Engineer: The target is a PadR family transcriptional regulator from Candidatus Aminicenantes bacterium: MDRILTRAEEFLLLAVLKLGDNAYPVSIFDEIGKATGSSWTLGAIYFPLQRLEEKGLLTSVLGDPTSERGGKSRRYYRITGSGLEALSAARRAQDNMWHGVEWARTK

The starting minibinder is: SGLSAAEQVKALKHRAAVRMAAAIERRRAENGGTLSLETLDEYMDAFHAAEWDLLEAERRHDAGEISREEAARLMFEPTDRFVRSLQ

Backbone model:
Amino acid sequence: MDRILTRAEEFLLLAVLKLGDNAYPVSIFDEIGKATGSSWTLGAIYFPLQRLEEKGLLTSVLGDPTSERGGKSRRYYRITGSGLEALSAARRAQDNMWHGVEWARTK
Amino acid sequence: SGLSAAEQVKALKHRAAVRMAAAIERRRAENGGTLSLETLDEYMDAFHAAEWDLLEAERRHDAGEISREEAARLMFEPTDRFVRSLQ
Repeated sequence: MDRILTRAEEFLLLAVLKLGDNAYPVSIFDEIGKATGSSWTLGAIYFPLQRLEEKGLLTSVLGDPTSERGGKSRRYYRITGSGLEALSAARRAQDNMWHGVEWARTK
Repeated sequence: SGLSAAEQVKALKHRAAVRMAAAIERRRAENGGTLSLETLDEYMDAFHAAEWDLLEAERRHDAGEISREEAARLMFEPTDRFVRSLQ
């Protein structure tokens, strides 16, 4: 049985994919909030990102806080090939579940 | 019967991150349940600076340079400093 992404995991992977080389916890938090209208806690973002990395669906690099330039310490995330495959599988599964569903045409 | 030494140190690192995240969430609750993106970015900068020290302690332990007890001490100080900075 392949892992089925939770909704939160799917949103996190999508946010990382959309943000490209600018994906760090605060930008991910902002992207999901804007896209979903939901208020997430930092813990609801940080720890699932770690789990996704442990599963090989993301990679990350932590910036050196002793850097002379600016001193900001950010952990940047990138989606992996396995992460892209997991997103594709989730989309196909959702498409399959929607198959044959008829929407009401009235307002 | 239990975790390897490396797994124990990884667990210490995780518990430190949990303590730090909880401190941020407590501060958010004190501010009516919201933080500006600017304030959150400031807190996350400090969080990841502390995380850098945690990762270095873990690396040194896993490379055989320091004991588990020494790694635990090196993880405690930056974690406690971070948590106190948000009190």

Analyst: Every structure and outcome here is a computed prediction, not a measurement.

Engineer: Take the starting binder as the reference and judge the D45P/E51L variant: does binding drop?

Analyst: Yes, it is predicted to drop sharply. In the reference, both positions lie on helix 2: Asp45 rests against target Lys72 and hydrogen-bonds to the Ser73 backbone, while Glu51 forms a salt bridge with target Arg75, hydrogen-bonds to Tyr46 and touches Leu62. The variant has no reliable placement. Proline can disrupt a helix and leucine cannot make those polar bonds, so either could be responsible.

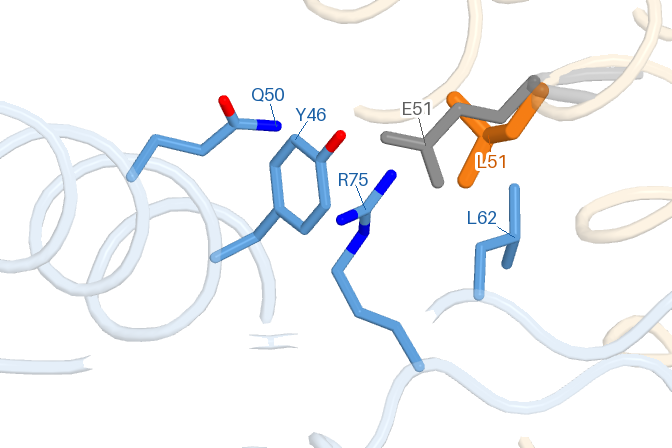
E51L laid onto the earlier design's pose, with the old side chain gray, the new one orange, and target Tyr46, Gln50, Leu62 and Arg75 blue. The close-ups each come from a single predicted structure, whose polar contacts are dashed; the discussion ignores those that don't recur across predictions.

Engineer: Which direction does binding move with E51M alone?

Analyst: Steeply downward in the prediction, with no dependable bound arrangement. Methionine is long and flexible but uncharged, which suggests that filling the space cannot replace glutamate's bonds to target Arg75 and Tyr46.

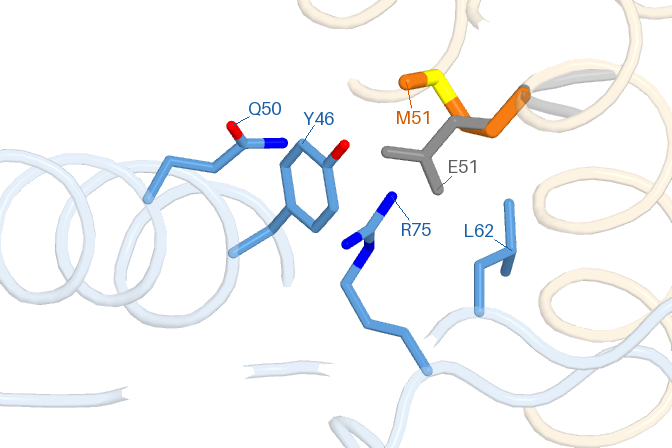
E51M laid onto the earlier design's pose, near target Tyr46, Leu62 and Arg75.

Engineer: Is the interaction likely to be reinforced by D41F/A49L?

Analyst: No, it is expected to be badly undermined. On the reference's helix 2, Asp41 forms salt bridges with target Lys72 and Arg74, and Ala49 sits against target Pro65, all in loops. Bulky hydrophobic replacements give up the charge pairing and might crowd those loops, but the variant's placement is too uncertain to tell.

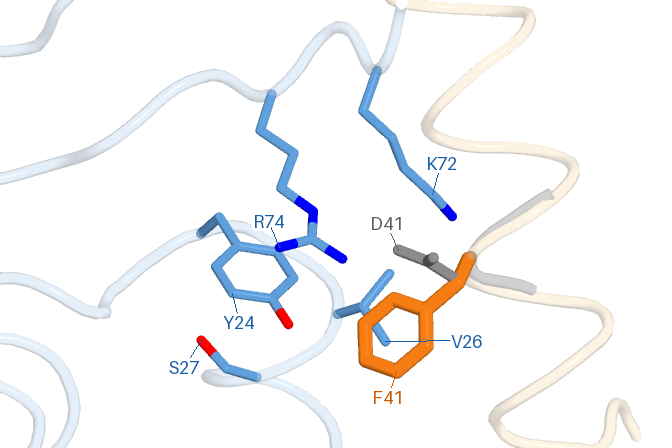
D41F laid onto the earlier design's pose, near target Val26, Lys72 and Arg74.

Engineer: If the reference acquires A49V/E51K, which direction would binding move?

Analyst: Downward, the prediction says. Val49 keeps no steady contact, whereas alanine touches target Pro65. Lys51 hydrogen-bonds to target Tyr46 and Gln50 but cannot form the Arg75 salt bridge. Binder Asp41 gains a bridge to target Arg69, while binder Ile24 and His48 lose packing. The new polar contacts apparently fail to cover the losses.

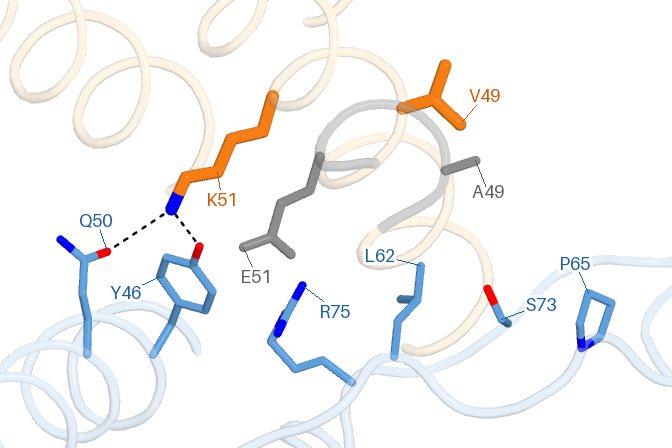
A49V/E51K with target Tyr46, Gln50, Pro65 and Arg75.

Engineer: Judge D41I/F47I: does binding drop?

Analyst: Yes, predicted binding falls a long way, and no trustworthy complex emerges. Isoleucine cannot reproduce Asp41's bridges to target Lys72 and Arg74, and binder Phe47, on helix 2, loses the ring it lays against target Tyr46. Beta-branched residues also tend to suit helices less well. This trial cannot separate those effects.

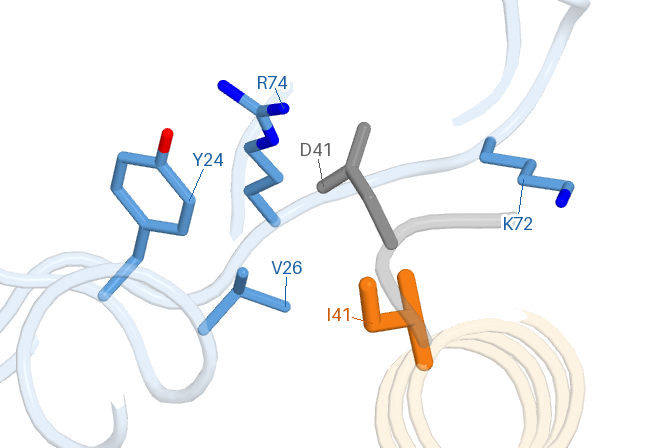
D41I with target Tyr24, Val26, Lys72 and Arg74.

Engineer: Which way does binding move with E51Q?

Analyst: Far downward, as modelled, again without a credible placement. Glutamine keeps glutamate's shape and can still hydrogen-bond, so the likeliest missing ingredient is the negative charge facing target Arg75. Charge may not be everything, since the variant carrying Lys51 with Val49 suffers less.

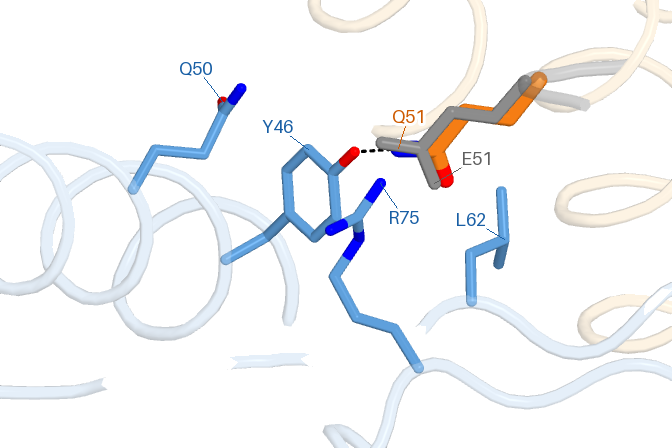
E51Q with target Tyr46, Gln50, Leu62 and Arg75.

Engineer: Is D41N likely to reinforce the interaction?

Analyst: Yes, it is predicted to, and this variant becomes the reference. Asn41 gives up the bridges to target Lys72 and Arg74 and settles against Val26. Binder Asp45 now pairs with target Arg74, losing its bond to Ser73. Binder His48 gains contact with target Arg75, while binder Ile24 leaves target Leu42. Perhaps one acid serves this basic loop well enough, leaving position 41 better off neutral.

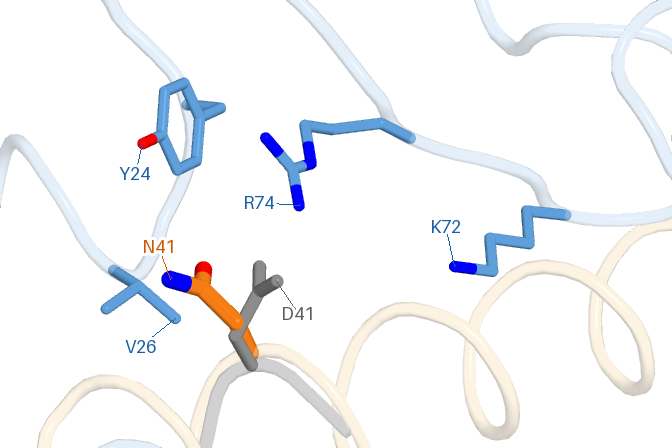
D41N with target Tyr24, Val26, Lys72 and Arg74.

Engineer: Suppose this reference acquires A21F. Where would binding go?

Analyst: Upward, by prediction, so A21F joins D41N in the reference. On helix 1, Ala21 reaches only target Phe47, whereas phenylalanine spreads across target Leu42, Gly43, Tyr46 and Phe47. Glycine's lack of a side chain plausibly leaves room for a ring among these hydrophobic neighbours. Binder Arg28 also gains a hydrogen bond to target Ser39, though binder His48 loses some packing.

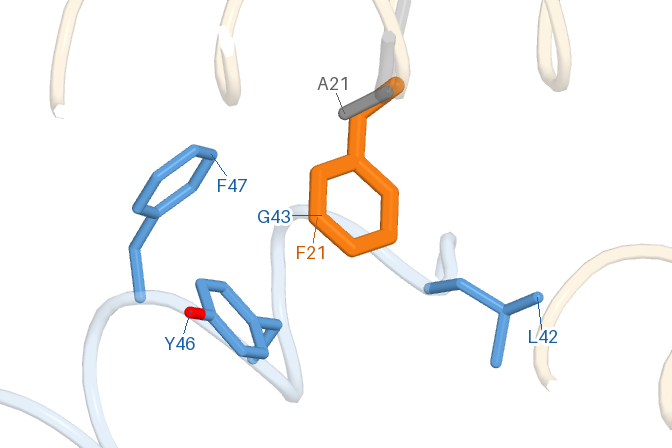
A21F with target Leu42, Gly43, Tyr46 and Phe47.

Engineer: Judge L37N/F47R: does binding drop?

Analyst: Yes, heavily in the prediction, leaving the binder's position unresolved. On the reference's helix 2, Leu37 lies against target Phe29 and Asp30, and binder Phe47 against target Tyr46. Polar and charged replacements probably cover those aromatic rings poorly, though neither mutation can be blamed alone.

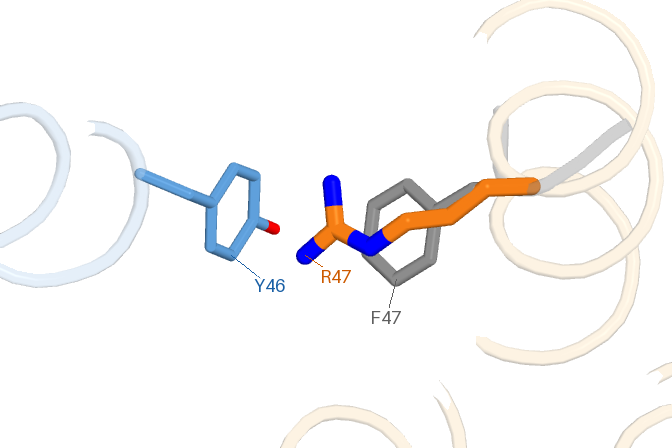
F47R laid onto the earlier design's pose, near target Tyr46.

Engineer: Which direction does binding move with L40E/E51L?

Analyst: Strongly downward, as computed. Leu40, on helix 2, nestles among target Val26, Phe29 and Leu42. Glutamate loses Leu42 and puts a charge against the others, which is probably costly. Leu51 only grazes target Tyr46 and Arg75, without the hydrogen bond or salt bridge. Binder Lys10 also loses its bridge to target Glu54.

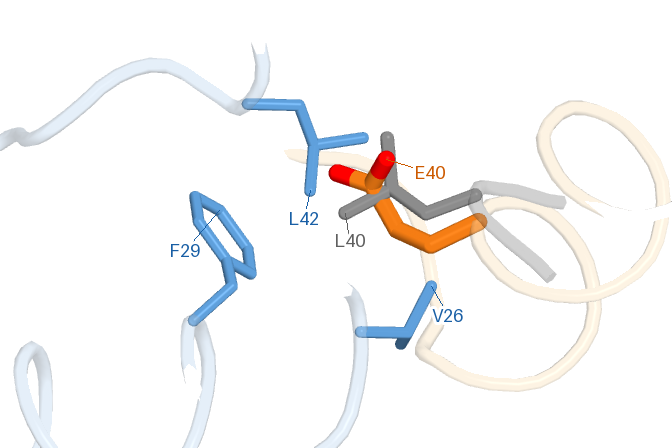
L40E with target Val26, Phe29 and Leu42.

Engineer: Is the interaction likely to be reinforced by N41I/M44W?

Analyst: No, it is predicted to be much weaker. Ile41 touches target Val26 just as asparagine does. Trp44, on helix 2, keeps methionine's contacts with target Pro25, Val26 and Leu42 and adds Tyr46, while binder Leu37 loses target Phe29. The contacts hardly explain so large a fall, though tryptophan's bulk might disturb the fit.

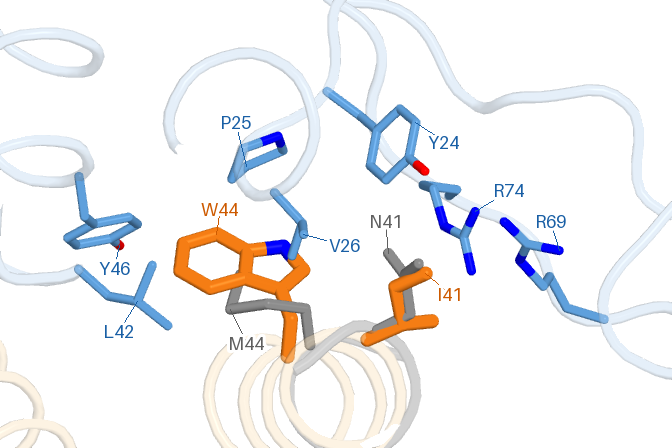
N41I/M44W with target Pro25, Val26, Leu42 and Tyr46.

Engineer: If the reference takes on N41D/W52V, where would binding move?

Analyst: Probably nowhere; the prediction is about flat and the reference stays. Trp52, on helix 2, lies along target Leu62 through Pro65, and valine makes no lasting contact there. Binder Asp41 bridges to target Arg69 and Arg74, and binder Asp45 switches to Arg69. Those pairings may compensate, or the tryptophan may matter less than its footprint suggests.

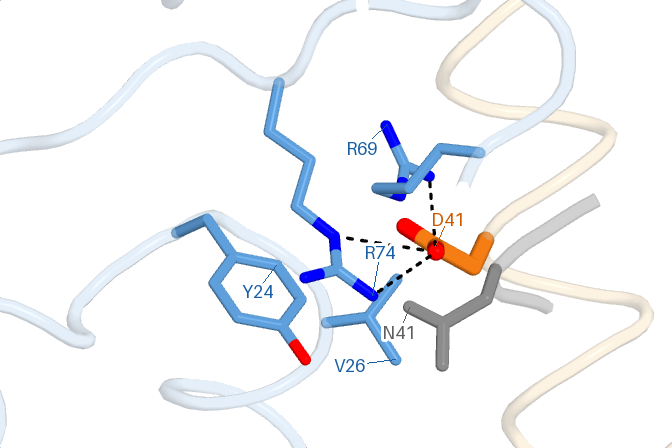
N41D with target Tyr24, Val26, Arg69 and Arg74.

Engineer: Judge D45P by itself: does binding drop?

Analyst: Yes, modelled binding drops severely, and the binder sits differently on the target. Asp45's bridge to target Arg74 disappears, with no stable contact in its place. Proline lacks the backbone hydrogen-bond donor a helix needs, so distortion of helix 2 may add to the damage.

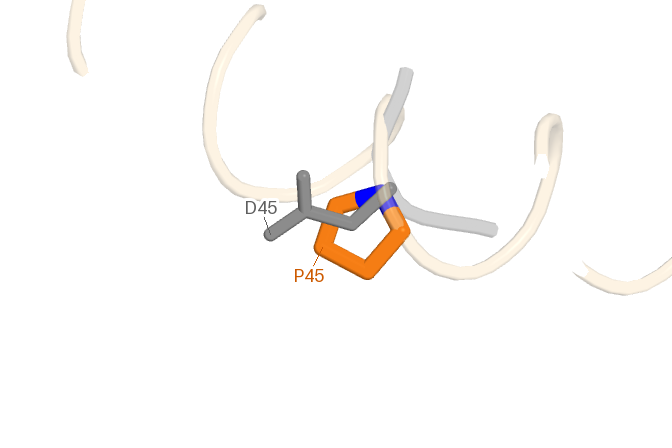
D45P, with the old binder laid onto the new pose and no target residue close enough to draw.

Engineer: Which direction does binding move with L54M/F76G?

Analyst: Upward in the prediction, and both mutations enter the reference. Neither binder position 54, on helix 2, nor 76, on helix 3, steadily touches the target before or after. Elsewhere, binder Leu37 gains target Val26 and binder Met44 gains target Tyr46. However, binder Glu51 loses Tyr46, binder Val18 loses target Phe47, and binder Lys13 approaches the similarly charged target Arg75. The helices may settle differently, but the contacts offer no clear explanation.

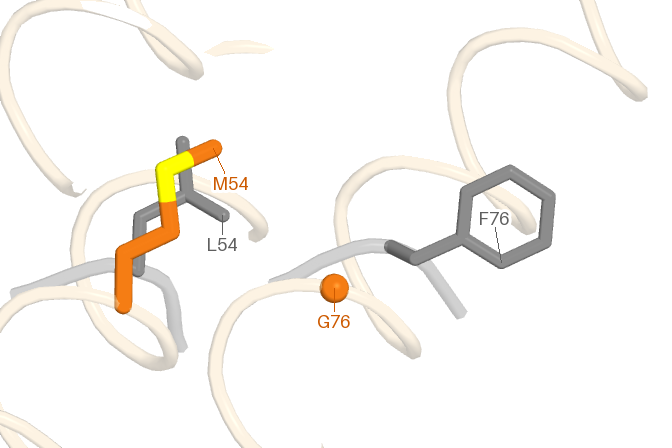
L54M/F76G, with the old binder laid onto the new pose and no target residue close enough to draw.

Engineer: Is H14Y/F21W likely to reinforce the interaction?

Analyst: No, a large loss is predicted. On helix 1, Tyr14 meets target Phe47 as histidine does, and Trp21 covers the same target Leu42, Gly43, Tyr46 and Phe47 as phenylalanine. Binder Val18 regains target Phe47 and binder Leu37 loses target Val26, which explains little. One or both larger rings may fit less comfortably.

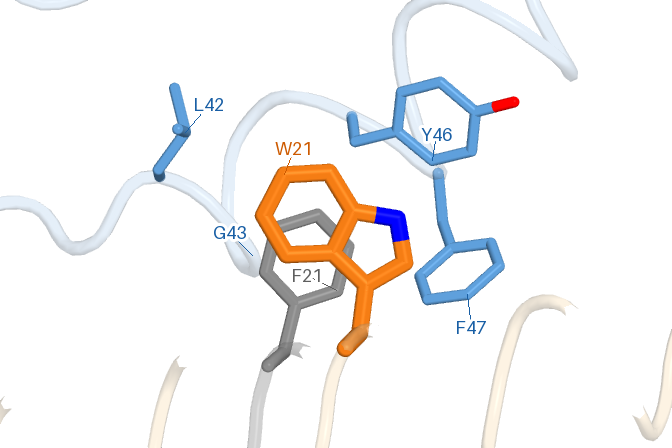
F21W with target Leu42, Gly43, Tyr46 and Phe47.

Engineer: Were the reference to acquire K10M/K13T, which way would binding go?

Analyst: It is expected to stay about level, so neither mutation is kept. On helix 1, Met10 forfeits lysine's salt bridge to target Glu54. Thr13 removes the positive charge near target Arg75 and just brushes Tyr46. A lost attraction and a relieved repulsion may cancel, or both may be minor.

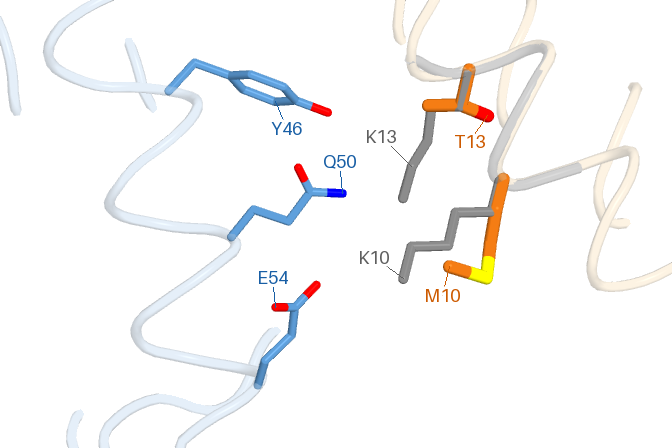
K10M/K13T with target Tyr46, Gln50 and Glu54.

Engineer: Judge L37N/L40I: does binding drop?

Analyst: Yes, it is computed to drop. Asn37 keeps target Val26 and hydrogen-bonds to Asp30 but leaves Phe29. Ile40 holds only target Val26, losing Phe29 and Leu42, and binder Met44 slips off Val26. The new hydrogen bond seems a poor exchange for that hydrophobic coverage.

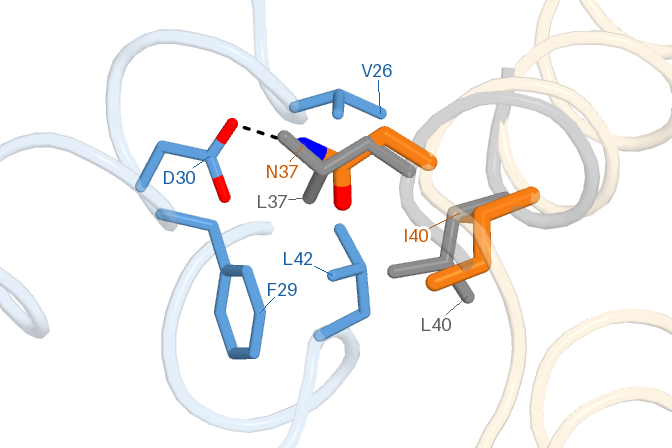
L37N/L40I with target Val26, Phe29, Asp30 and Leu42.

Engineer: Which direction does binding move with L37P/A49M?

Analyst: Downward, as predicted. Pro37 loses leucine's hold on target Val26, Phe29 and Asp30. Met49 merely skims target Pro65, much as alanine skims Ser73. Binder Leu40 and Met44 also lose target Leu42 and Tyr46 respectively. Looser packing along helix 2 is a plausible cause, though neither mutation is isolated.

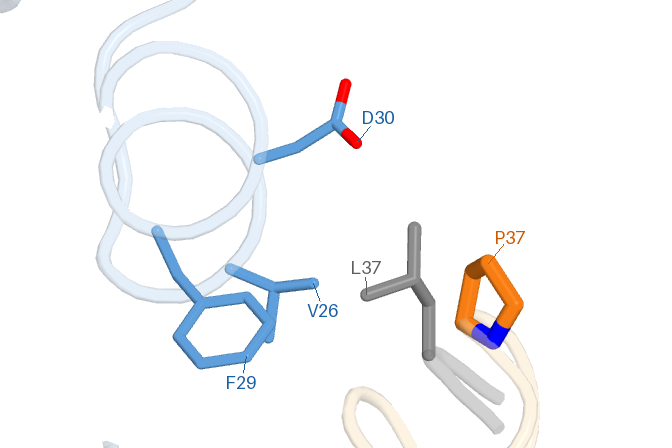
L37P with target Val26, Phe29 and Asp30.

Engineer: Which design is best overall?

Analyst: The one carrying A21F/D41N/L54M/F76G, whose predicted binding is far better than the start's, with a confidently modelled interface: SGLSAAEQVKALKHRAAVRMFAAIERRRAENGGTLSLETLNEYMDAFHAAEWDMLEAERRHDAGEISREEAARLMGEPTDRFVRSLQ

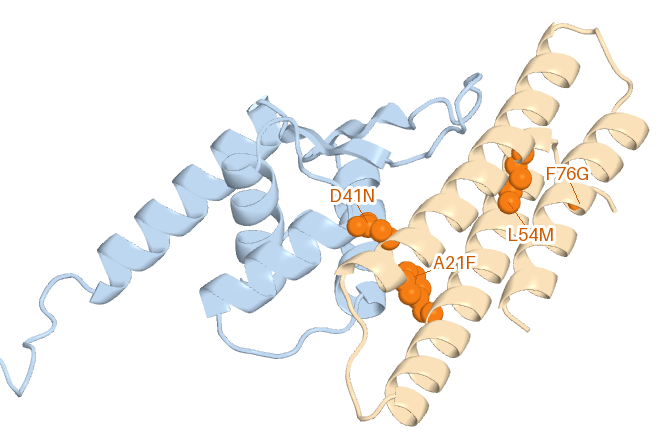
The final complex, with the target pale blue, the binder pale orange and A21F/D41N/L54M/F76G as orange spheres.

Engineer: What does this target want from a binder?

Analyst: The predictions favor hydrophobic packing flanked by well-placed acids. Binder Leu37, Leu40 and Met44 cover the target patch around Val26, Phe29 and Leu42. Binder Phe21 lies over target Gly43 and its aromatic neighbours, and binder Phe47 meets target Tyr46. Binder Glu51 pairs with target Arg75, and even glutamine substitutes poorly. Binder Asp45 pairs with target Arg74, with binder His48 packed nearby, and at position 41 asparagine beats aspartate when compared alone. L54M/F76G helps as a pair, without steady target contact.

The predictions disfavor removing the charge at binder position 51 and putting proline in helix 2. On the weaker evidence of paired mutations, they also disfavor polar replacements at 37, 40 and 47, bulky hydrophobic residues at 41, and tryptophan at 21 or 44.